# Designing an antibody Fv against a Kazal-like protein

The target is a Kazal-like domain-containing protein from Bacteroidota.

Target sequence: MKHIIHPLLLLFLINFGCVKNTEVEETCIDERLIDETMACYMIYAPVCGCNNVTYSNDCIANISGVLNYTEGACEETN

Starting Fv, with heavy (H:) and light (L:) chains each numbered sequentially: VH: EVQLVESGGGLVQPGGSLRLSCAASGFTLSDYIMSWVRQAPGKGLEWVSLISVYSGFTYYADSVKGRFTISRDNSKNTLYLQMNSLRAEDTAVYYCARLQGEDPPSGFGVWGQGTLVTVSS VL: DIQMTQSPSSLSASVGDRVTITCQASQDIDDYLNWYQQKPGKAPKLLIYDATTLQTGVPSRFSGSGSGTDFTFTISSLQPEDIATYYCQQMYMLPLTFGQGTKVEIK

Computed backbone of the complex, before any changes:
């Protein structure tokens, strides 16, 4: 399991040496952004995460580590 | 001291436009859900719009959707309501309000004193 | 949309009386219900949030109870300065909605 590559060095590792690779752009959850200690406002104003999970509002999505989300609940595919 | 001050109300003809401002002091406006609530003369409170914290998504009551735009300018710590295509039924005192930032963050705990918008020919 | 129905629309009571106002939601809103006081010409003031929690600085004669669809606001001993209109408001989901208000007067 690899840690996030540091932008300026990049590097290093294996492969690619690219600062921006497809796996980074496709990752939806950044575990470093998860914050289980924060209390969010609870107004239901759903957002659809890039993982196709509906979150009850943008605060909840943010503290769940979701990197990108759009307004509205996900379509009924999940 | 935490304070909200609205401005920009006035008399306007139907079909006209106004921009309301809400200057915040004592707190960072972008850390809170901010909302506009209006009250027609002699009537109850009606929610108009709000802007969310993390995404800046904007939400509107059906009665104003497509005509009103909520926005904020974080460099000026100011909330705005752009009101277009105004109608007589938009006549009201407009309040800006801040969701409480306490735990839990619920309830509109900070209000401005309101600015009157009169839409009349 | 969630409709909030307050009862009564108005009331008159004497100083010292217990005053009760009810608020009914058209669907279950858990405890996401707020109470505001508004005096003539003034902005609303938050008294109670999350159905039962007293806002800082609000006198203890004000209280709230209920959950789900039925909520009650109580002034245990009415004071002259409590003349106002009181509104309930759900904060469960958008659009946010208020009750139509209850005007409280002194006899």
């Amino acid at each position: 399991m690899k840690h996030i590559i540091h932008p300026l060095l990049l590097l290093f590792l294996i492969n690619f040496g690219c600062v921006k690779n497809t796996e980074v752009e496709e990752t939806c959850i950044d575990e470093r952004l998860i914050d289980e200690t924060m209390a969010c406002y609870m107004i239901y104003a759903p957002v659809c995460g890039c993982n196709n999970v509906t979150y009850s509002n943008d605060c909840i999505a943010n503290i769940s580590g979701v990197l990108n989300y759009t307004e509205g609940a996900c379509e009924e595919t999940n | 001291e935490v304070q909200l001050v609205e401005s920009g109300g006035g008399l306007v003809q139907p079909g006209g436009s106004l921009r309301l401002s809400c200057a915040a002091s004592g707190f960072t406006l972008s850390d809170y859900i901010m909302s506009w609530v209006r009250q027609a003369p002699g009537k109850g409170l009606e929610w108009v719009s709000l802007i969310s914290v993390y995404s800046g998504f904007t939400y509107y009551a059906d009665s104003v959707k497509g005509r009103f735009t909520i926005s904020r300018d974080n460099s000026k710590n100011t909330l705005y309501l752009q009101m277009n295509s105004l109608r007589a039924e938009d006549t009201a005192v407009y309040y800006c309000a801040r969701l409480q930032g306490e735990d839990p963050p619920s309830g509109f705990g900070v209000w401005g004193q309101g600015t009157l918008v009169t839409v009349s020919s | 949309d969630i409709q909030m129905t307050q009862s009564p629309s108005s009331l008159s009571a004497s100083v010292g009386d217990r005053v009760t106002i009810t608020c009914q939601a058209s669907q279950d809103i858990d405890d996401y219900l707020n109470w505001y006081q508004q005096k003539p010409g003034k902005a609303p003031k938050l008294l109670i949030y999350d159905a039962t929690t007293l806002q800082t600085g609000v006198p203890s004669r004000f209280s709230g109870s209920g959950s789900g669809t039925d909520f009650t606001f109580t002034i245990s001993s009415l004071q002259p300065e409590d003349i106002a209109t009181y509104y309930c408001q759900q904060m469960y989901m958008l659009p946010l909605t208020f009750g139509q208000g209850t005007k409280v007067e002194i006899k």

All structures and binding outcomes here are computed, not measured.

## Variant 1

The replacements are H:Ser52→Val/H:Tyr54→Asp/H:Asp103→Asn. In CDR-H2, H:Ser52 and the H:Tyr54 backbone hydrogen-bond to the target's Asp58 (target residues carry no prefix). H:Tyr54 also packs against Tyr41, Asp58, Cys59 and Asn62, while H:Asp103 in CDR-H3 grazes Ala39.

The predicted verdict is strongly destabilizing for binding. No reliable pose emerges. Plausibly, Asp58 both loses a hydrogen-bond donor and faces a repelling carboxylate.

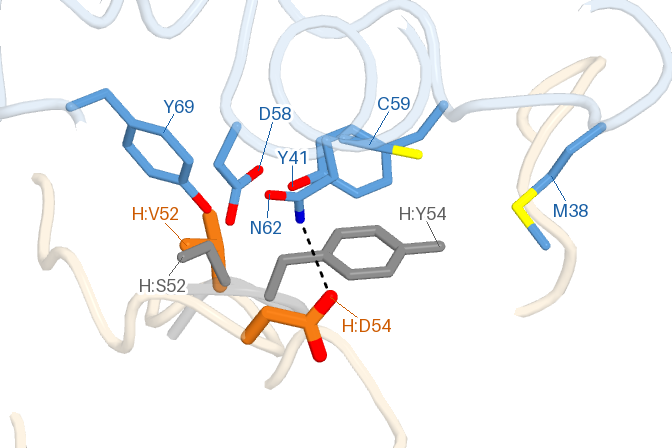
H:Tyr54→Asp and H:Ser52→Val near Tyr41, Asp58 and Asn62, with old side chains gray, new ones orange and target residues blue. In every panel, a dashed line is a polar contact in that particular model; the text follows the consensus of the predictions, so the two can differ.

## Variant 2

In H:Val53→Ile/L:Tyr32→Asn/L:Met93→Ile, the old residues rest on Tyr41, Met42 and Tyr44, respectively. L:Tyr32 lies in CDR-L1 and L:Met93 in CDR-L3.

Predicted affinity holds roughly steady, and the parent, the best design so far, stays. Both isoleucines preserve their contacts, suggesting tolerance for similar hydrophobic groups. L:Asn32 only brushes Met42, and H:Ser55 stops packing against Asp58.

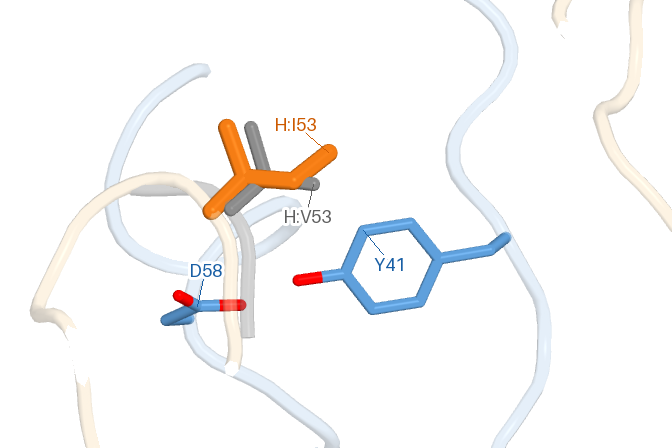
H:Val53→Ile beside Tyr41 and Asp58.

## Variant 3

Next comes H:Phe57→Ile/L:Leu96→His. The H:Phe57 ring in CDR-H2 covers the strand residues Val47, Tyr69, Thr70 and Glu71, and L:Leu96 in CDR-L3 grazes Ile43.

This binder is predicted to bind far more weakly than the parent. Its placement is uncertain. Isoleucine may cover the strands poorly, and histidine may be too polar beside Ile43.

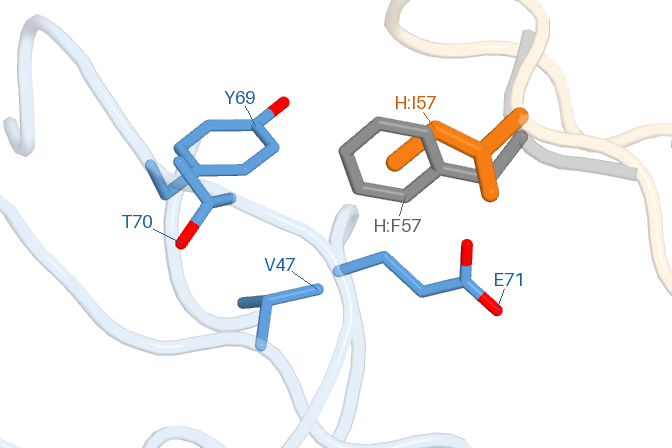
H:Phe57→Ile, laid onto the parent's pose, with Val47, Tyr69, Thr70 and Glu71.

## Variant 4

The replacements are L:Asp30→Arg/L:Tyr92→Asp. L:Asp30 in CDR-L1 has no lasting target contact, while L:Tyr92 in CDR-L3 hydrogen-bonds to Tyr44, backbone to backbone.

The modelled complex appears more stable, and this variant becomes the parent. L:Asp92 retains the backbone bond, which apparently needs no ring. L:Arg30 just reaches Met42, and H:Ser55 stops packing against Asp58. These contacts do not explain the gain.

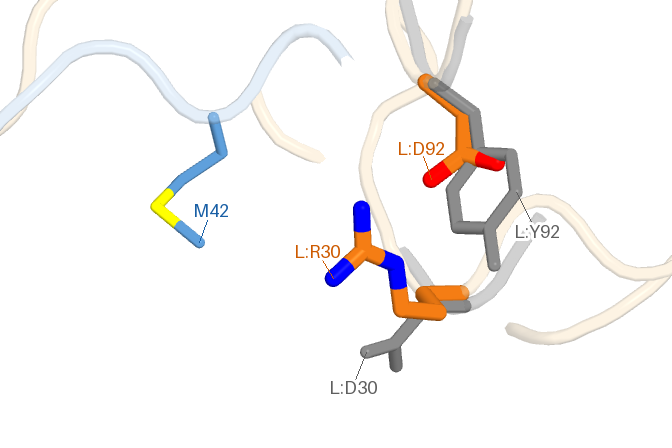
L:Tyr92→Asp and L:Asp30→Arg, with Met42.

## Variant 5

Consider H:Ser55→Thr/H:Phe57→His/H:Pro105→Gly. H:Ser55 hydrogen-bonds to Asp58 through backbone and side chain and touches Tyr69. H:Phe57 covers the strands, and H:Pro105 in CDR-H3 sits against Cys40 and Tyr41.

The computed effect on binding is strongly destabilizing, and no dependable pose is found. Histidine offers less hydrophobic surface, while glycine may loosen CDR-H3. Either could contribute, as could threonine's added methyl.

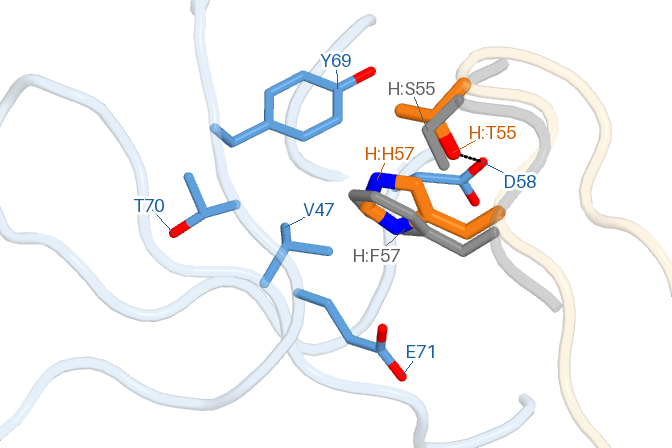
H:Phe57→His and H:Ser55→Thr among Val47, Asp58, Tyr69 and Glu71.

## Variant 6

The replacements are H:Ile33→Val/H:Tyr54→Leu/H:Ser55→Asn. H:Ile33 in CDR-H1 touches Tyr41. H:Tyr54 lies against the helix residues Asp58, Cys59 and Asn62, and both it and H:Ser55 hydrogen-bond to Asp58.

Predicted affinity improves, making this the new parent. H:Val33 keeps Tyr41, H:Leu54 packs against Met38 and Asn62, and H:Asn55 hydrogen-bonds to Asn62 and Tyr69. Nearby, H:Val53 moves from Tyr41 to Cys59, H:Phe57 trades Thr70 for Asp58, and H:Tyr59 gains a hydrogen bond to the Ala45 backbone. H:Leu99 leaves Tyr41. CDR-H2 seems to find a better seat, though no single replacement can be credited.

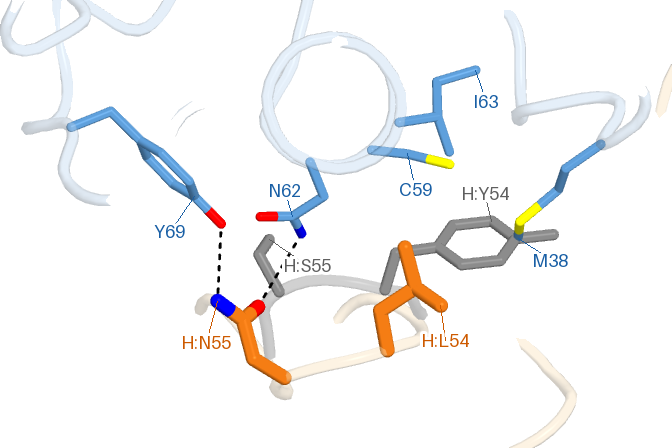
H:Tyr54→Leu and H:Ser55→Asn with Met38, Asn62 and Tyr69, the old binder laid onto the new pose.

## Variant 7

In H:Pro104→Leu/L:Asp92→Ser, the CDR-H3 proline grazes Met42 and the aspartate makes the backbone bond to Tyr44.

Binding is expected to be much weaker than the parent's. L:Ser92 keeps that bond, H:Leu104 skims Cys40, Tyr41 and Met42, and H:Val53 loses Cys59. The contacts explain little, but proline's rigidity or aspartate's charge may matter.

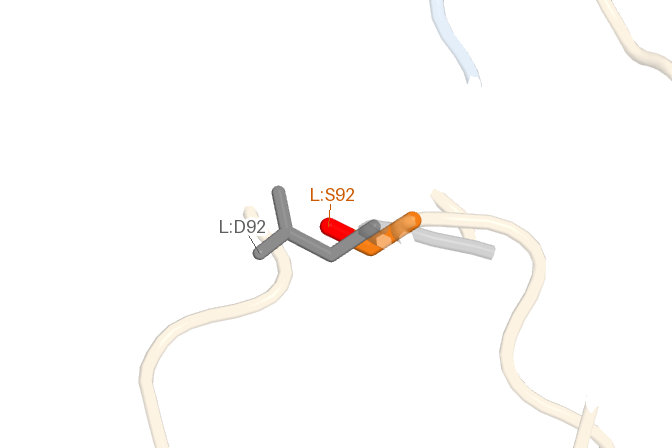
Close-up of L:Asp92→Ser, with no target residue near enough to draw.

## Variant 8

The replacements are H:Phe57→Gly/H:Tyr59→Phe, both in CDR-H2. H:Phe57 covers Val47, Asp58, Tyr69 and Glu71. H:Tyr59 packs against Ala45, Asp58 and Glu71 and hydrogen-bonds to Asp58 and the Ala45 backbone.

The modelled complex appears far less stable than the parent's. H:Gly57 offers only a backbone bond to Asp58, and H:Phe59 touches Ala45 and Asp58 without hydrogen bonding. H:Leu54 loses its packing, and H:Asn55 its bond to Asn62. Removing both a ring and a hydroxyl probably unseats the loop.

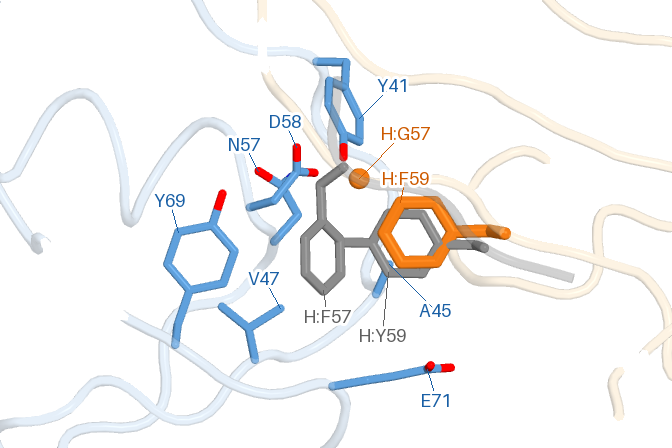
H:Tyr59→Phe and H:Phe57→Gly with Ala45, Val47, Asp58 and Tyr69.

## Variant 9

Next is H:Val33→Ser/H:Asn55→Ile/L:Tyr32→Phe. H:Val33 touches Tyr41, H:Asn55 bridges Asn62 and Tyr69, and L:Tyr32 rests on Met42.

The prediction is destabilizing for binding. H:Ser33 and L:Phe32 keep their partners, but H:Ile55 only skims Asn62 and Tyr69, and H:Val53 leaves Cys59. Losing the amide's hydrogen bonds is a likely cost.

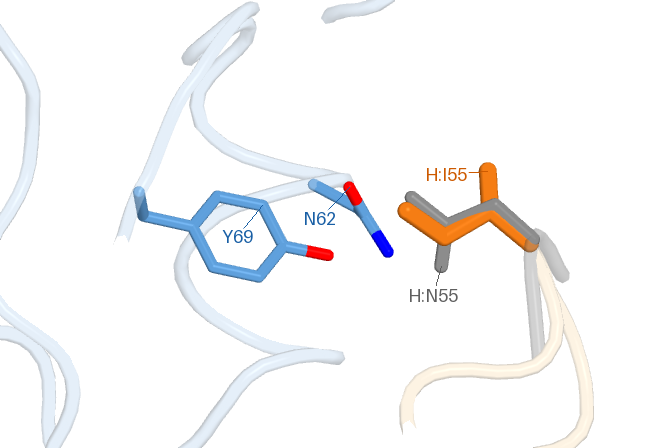
H:Asn55→Ile beside Asn62 and Tyr69.

## Variant 10

The replacements are H:Tyr59→Trp/L:Tyr32→Phe/L:Leu96→Tyr. H:Tyr59 hydrogen-bonds to Ala45 and Asp58, L:Tyr32 touches Met42, and L:Leu96 now packs against Ile43.

Predicted affinity declines sharply, with no trustworthy pose. The larger rings at H:59 and L:96 may crowd the interface, and tryptophan cannot reproduce tyrosine's hydroxyl bonds.

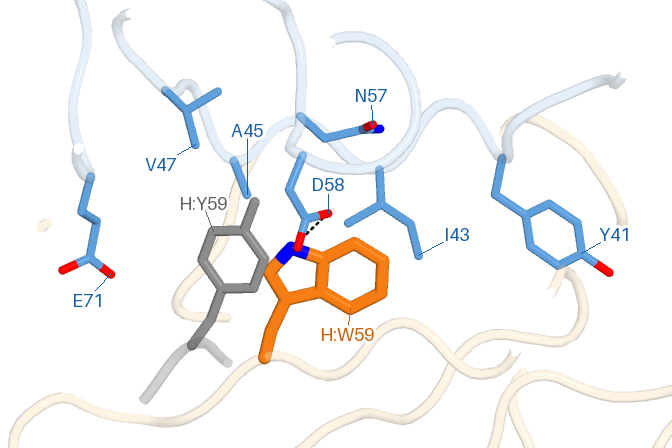
H:Tyr59→Trp among Ile43, Ala45, Asp58 and Glu71.

## Variant 11

H:Asn55→Ser/L:Tyr32→Asn restores the starting residue at the site bonded to Asn62 and Tyr69, and replaces the ring on Met42.

This binder is predicted to bind far more weakly than the parent. H:Ser55 bonds to Asp58 again, while H:Val53 loses Cys59 and H:Leu54 loses Met38. L:Asn32 scarcely reaches Met42, although L:Arg30 bonds to that residue's backbone. Since L:Asn32 was tolerated in variant 2, suspicion falls on the serine, which may undo the new seating of CDR-H2.

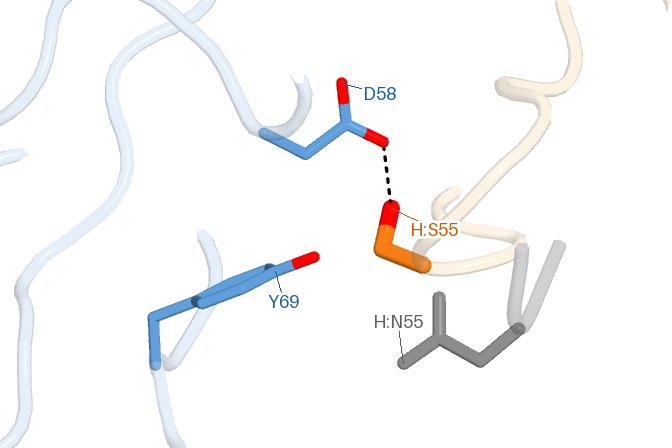
H:Asn55→Ser with Asp58 and Tyr69, the old binder laid onto the new pose.

## Variant 12

The replacements are H:Ser52→Phe/H:Phe57→Lys/H:Tyr59→Lys. All three old residues contact Asp58, and both rings also touch Glu71.

The computed complex appears much less stable than the parent's, and its pose is unresolved. Lysines might complement these acidic residues, but apparently cannot offset losing the rings and putting a bulky group in place of serine.

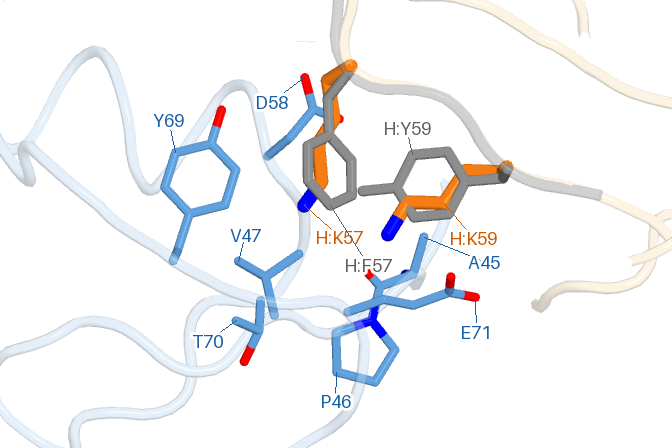
H:Tyr59→Lys and H:Phe57→Lys, laid onto the parent's pose, with Val47, Asp58, Tyr69 and Glu71.

## Variant 13

In H:Ser52→Gly/H:Leu54→Pro/H:Phe57→Leu, the serine bonds to Asp58, the old leucine touches Met38 and Asn62, and the phenylalanine covers the strands.

The predicted effect on binding is strongly destabilizing. H:Gly52 loses the bond, H:Pro54 keeps only Asn62, and H:Leu57 misses Val47 and Glu71. H:Tyr59 also loses its bonds to the target backbone. Smaller side chains and altered backbone flexibility probably spoil the loop's fit.

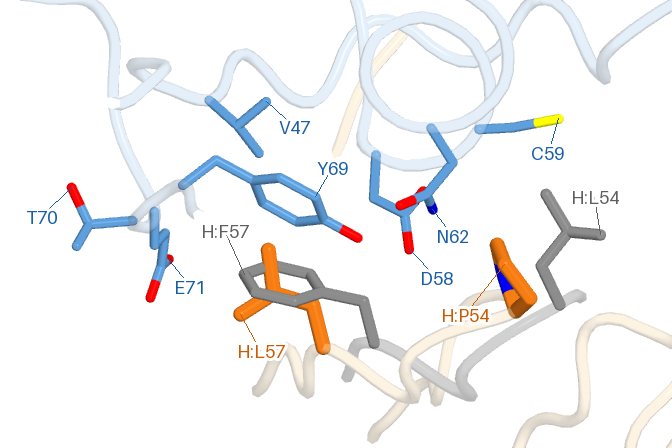
H:Phe57→Leu and H:Leu54→Pro with Val47, Asp58, Asn62 and Tyr69.

## Variant 14

The replacements are H:Pro104→Ser/L:Leu94→Ile. H:Pro104 grazes Met42. L:Leu94 in CDR-L3 packs against Ile43 and Ala45 and shares a backbone bond with Tyr44.

Computed affinity falls steeply. L:Ile94 keeps Tyr44 and Ala45 but loses Ile43, and H:Ser104 skims Cys40 and Tyr41. Leucine's shape may matter, and the parallel with variant 7 suggests that proline holds CDR-H3 in form.

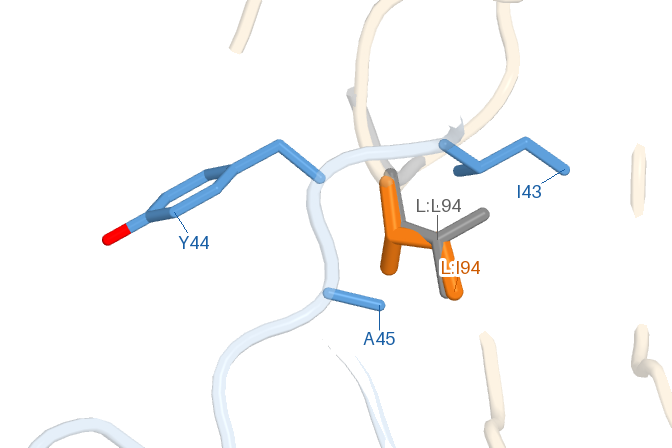
L:Leu94→Ile beside Ile43, Tyr44 and Ala45.

## Variant 15

Consider H:Val53→Gly/H:Leu54→Tyr/L:Tyr32→Phe. H:Val53 touches Cys59, H:Leu54 touches Met38 and Asn62, and L:Tyr32 rests on Met42.

Binding is expected to be weaker than the parent's. L:Phe32 retains Met42, but neither H:Gly53 nor H:Tyr54 holds a lasting contact, and H:Asn55 loses its bond to Tyr69. Aliphatic packing appears to suit this seating of the loop.

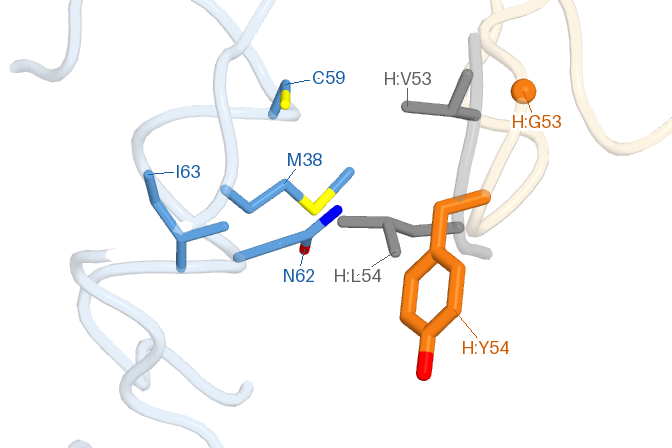
H:Leu54→Tyr and H:Val53→Gly with Met38, Cys59, Asn62 and Ile63.

## Variant 16

The replacements are H:Phe57→Tyr/L:Met93→Ile. H:Phe57 covers Val47, Asp58, Tyr69 and Glu71, and L:Met93 rests on Tyr44.

The modelled complex appears about as stable as the parent's, so the parent stays. H:Tyr57 keeps most of the packing and hydrogen-bonds to the Glu71 backbone, while H:Tyr59 loses Glu71. L:Ile93 retains Tyr44. Preserving the six-membered ring probably explains the tolerance.

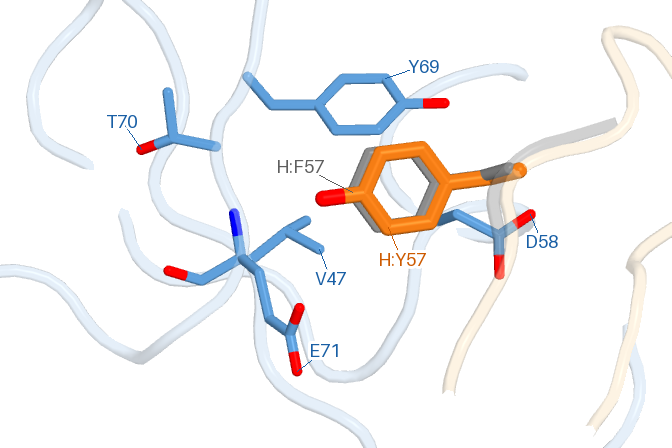
H:Phe57→Tyr with Val47, Asp58, Tyr69 and Glu71.

## What this target wants

The best design is variant 6, carrying H:Ile33→Val/H:Tyr54→Leu/H:Ser55→Asn/L:Asp30→Arg/L:Tyr92→Asp. It is predicted to bind far better than the starting Fv, with a confidently modelled interface.

Final sequence: VH: EVQLVESGGGLVQPGGSLRLSCAASGFTLSDYVMSWVRQAPGKGLEWVSLISVLNGFTYYADSVKGRFTISRDNSKNTLYLQMNSLRAEDTAVYYCARLQGEDPPSGFGVWGQGTLVTVSS VL: DIQMTQSPSSLSASVGDRVTITCQASQDIRDYLNWYQQKPGKAPKLLIYDATTLQTGVPSRFSGSGSGTDFTFTISSLQPEDIATYYCQQMDMLPLTFGQGTKVEIK

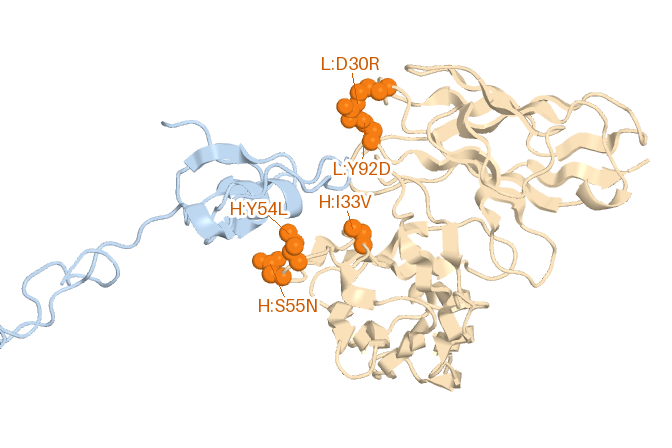
The final complex, with the target pale blue, the binder pale orange and side chains that differ from the start as orange spheres.

Since every variant combines replacements, preferences at single positions are inferences. Against the target's helix and strands, the predictions favor a small hydrogen-bond donor at H:52 for Asp58, aliphatic residues at H:53 and H:54 for Cys59 and Met38, and asparagine at H:55 for Asn62 and Tyr69. They favor phenylalanine or tyrosine at H:57, and tyrosine at H:59 to bond with Ala45 and Asp58. Framework H:Lys65 adds a salt bridge to Glu71.

Along the loop from Cys40 to Ala45, they favor mostly hydrophobic packing: H:Val33 and H:Pro105 on Tyr41, L:Tyr32 on Met42, L:Met91, L:Leu94 and L:Leu96 on Ile43, and methionine or isoleucine at L:93 on Tyr44. The backbones of L:Asp92 and L:Leu94 bond to Tyr44.

The predictions argue against losing the six-membered ring at H:57, replacing H:Ser52, H:Tyr59 or H:Pro104, bringing negative charge toward Asp58, or placing polar rings at L:96.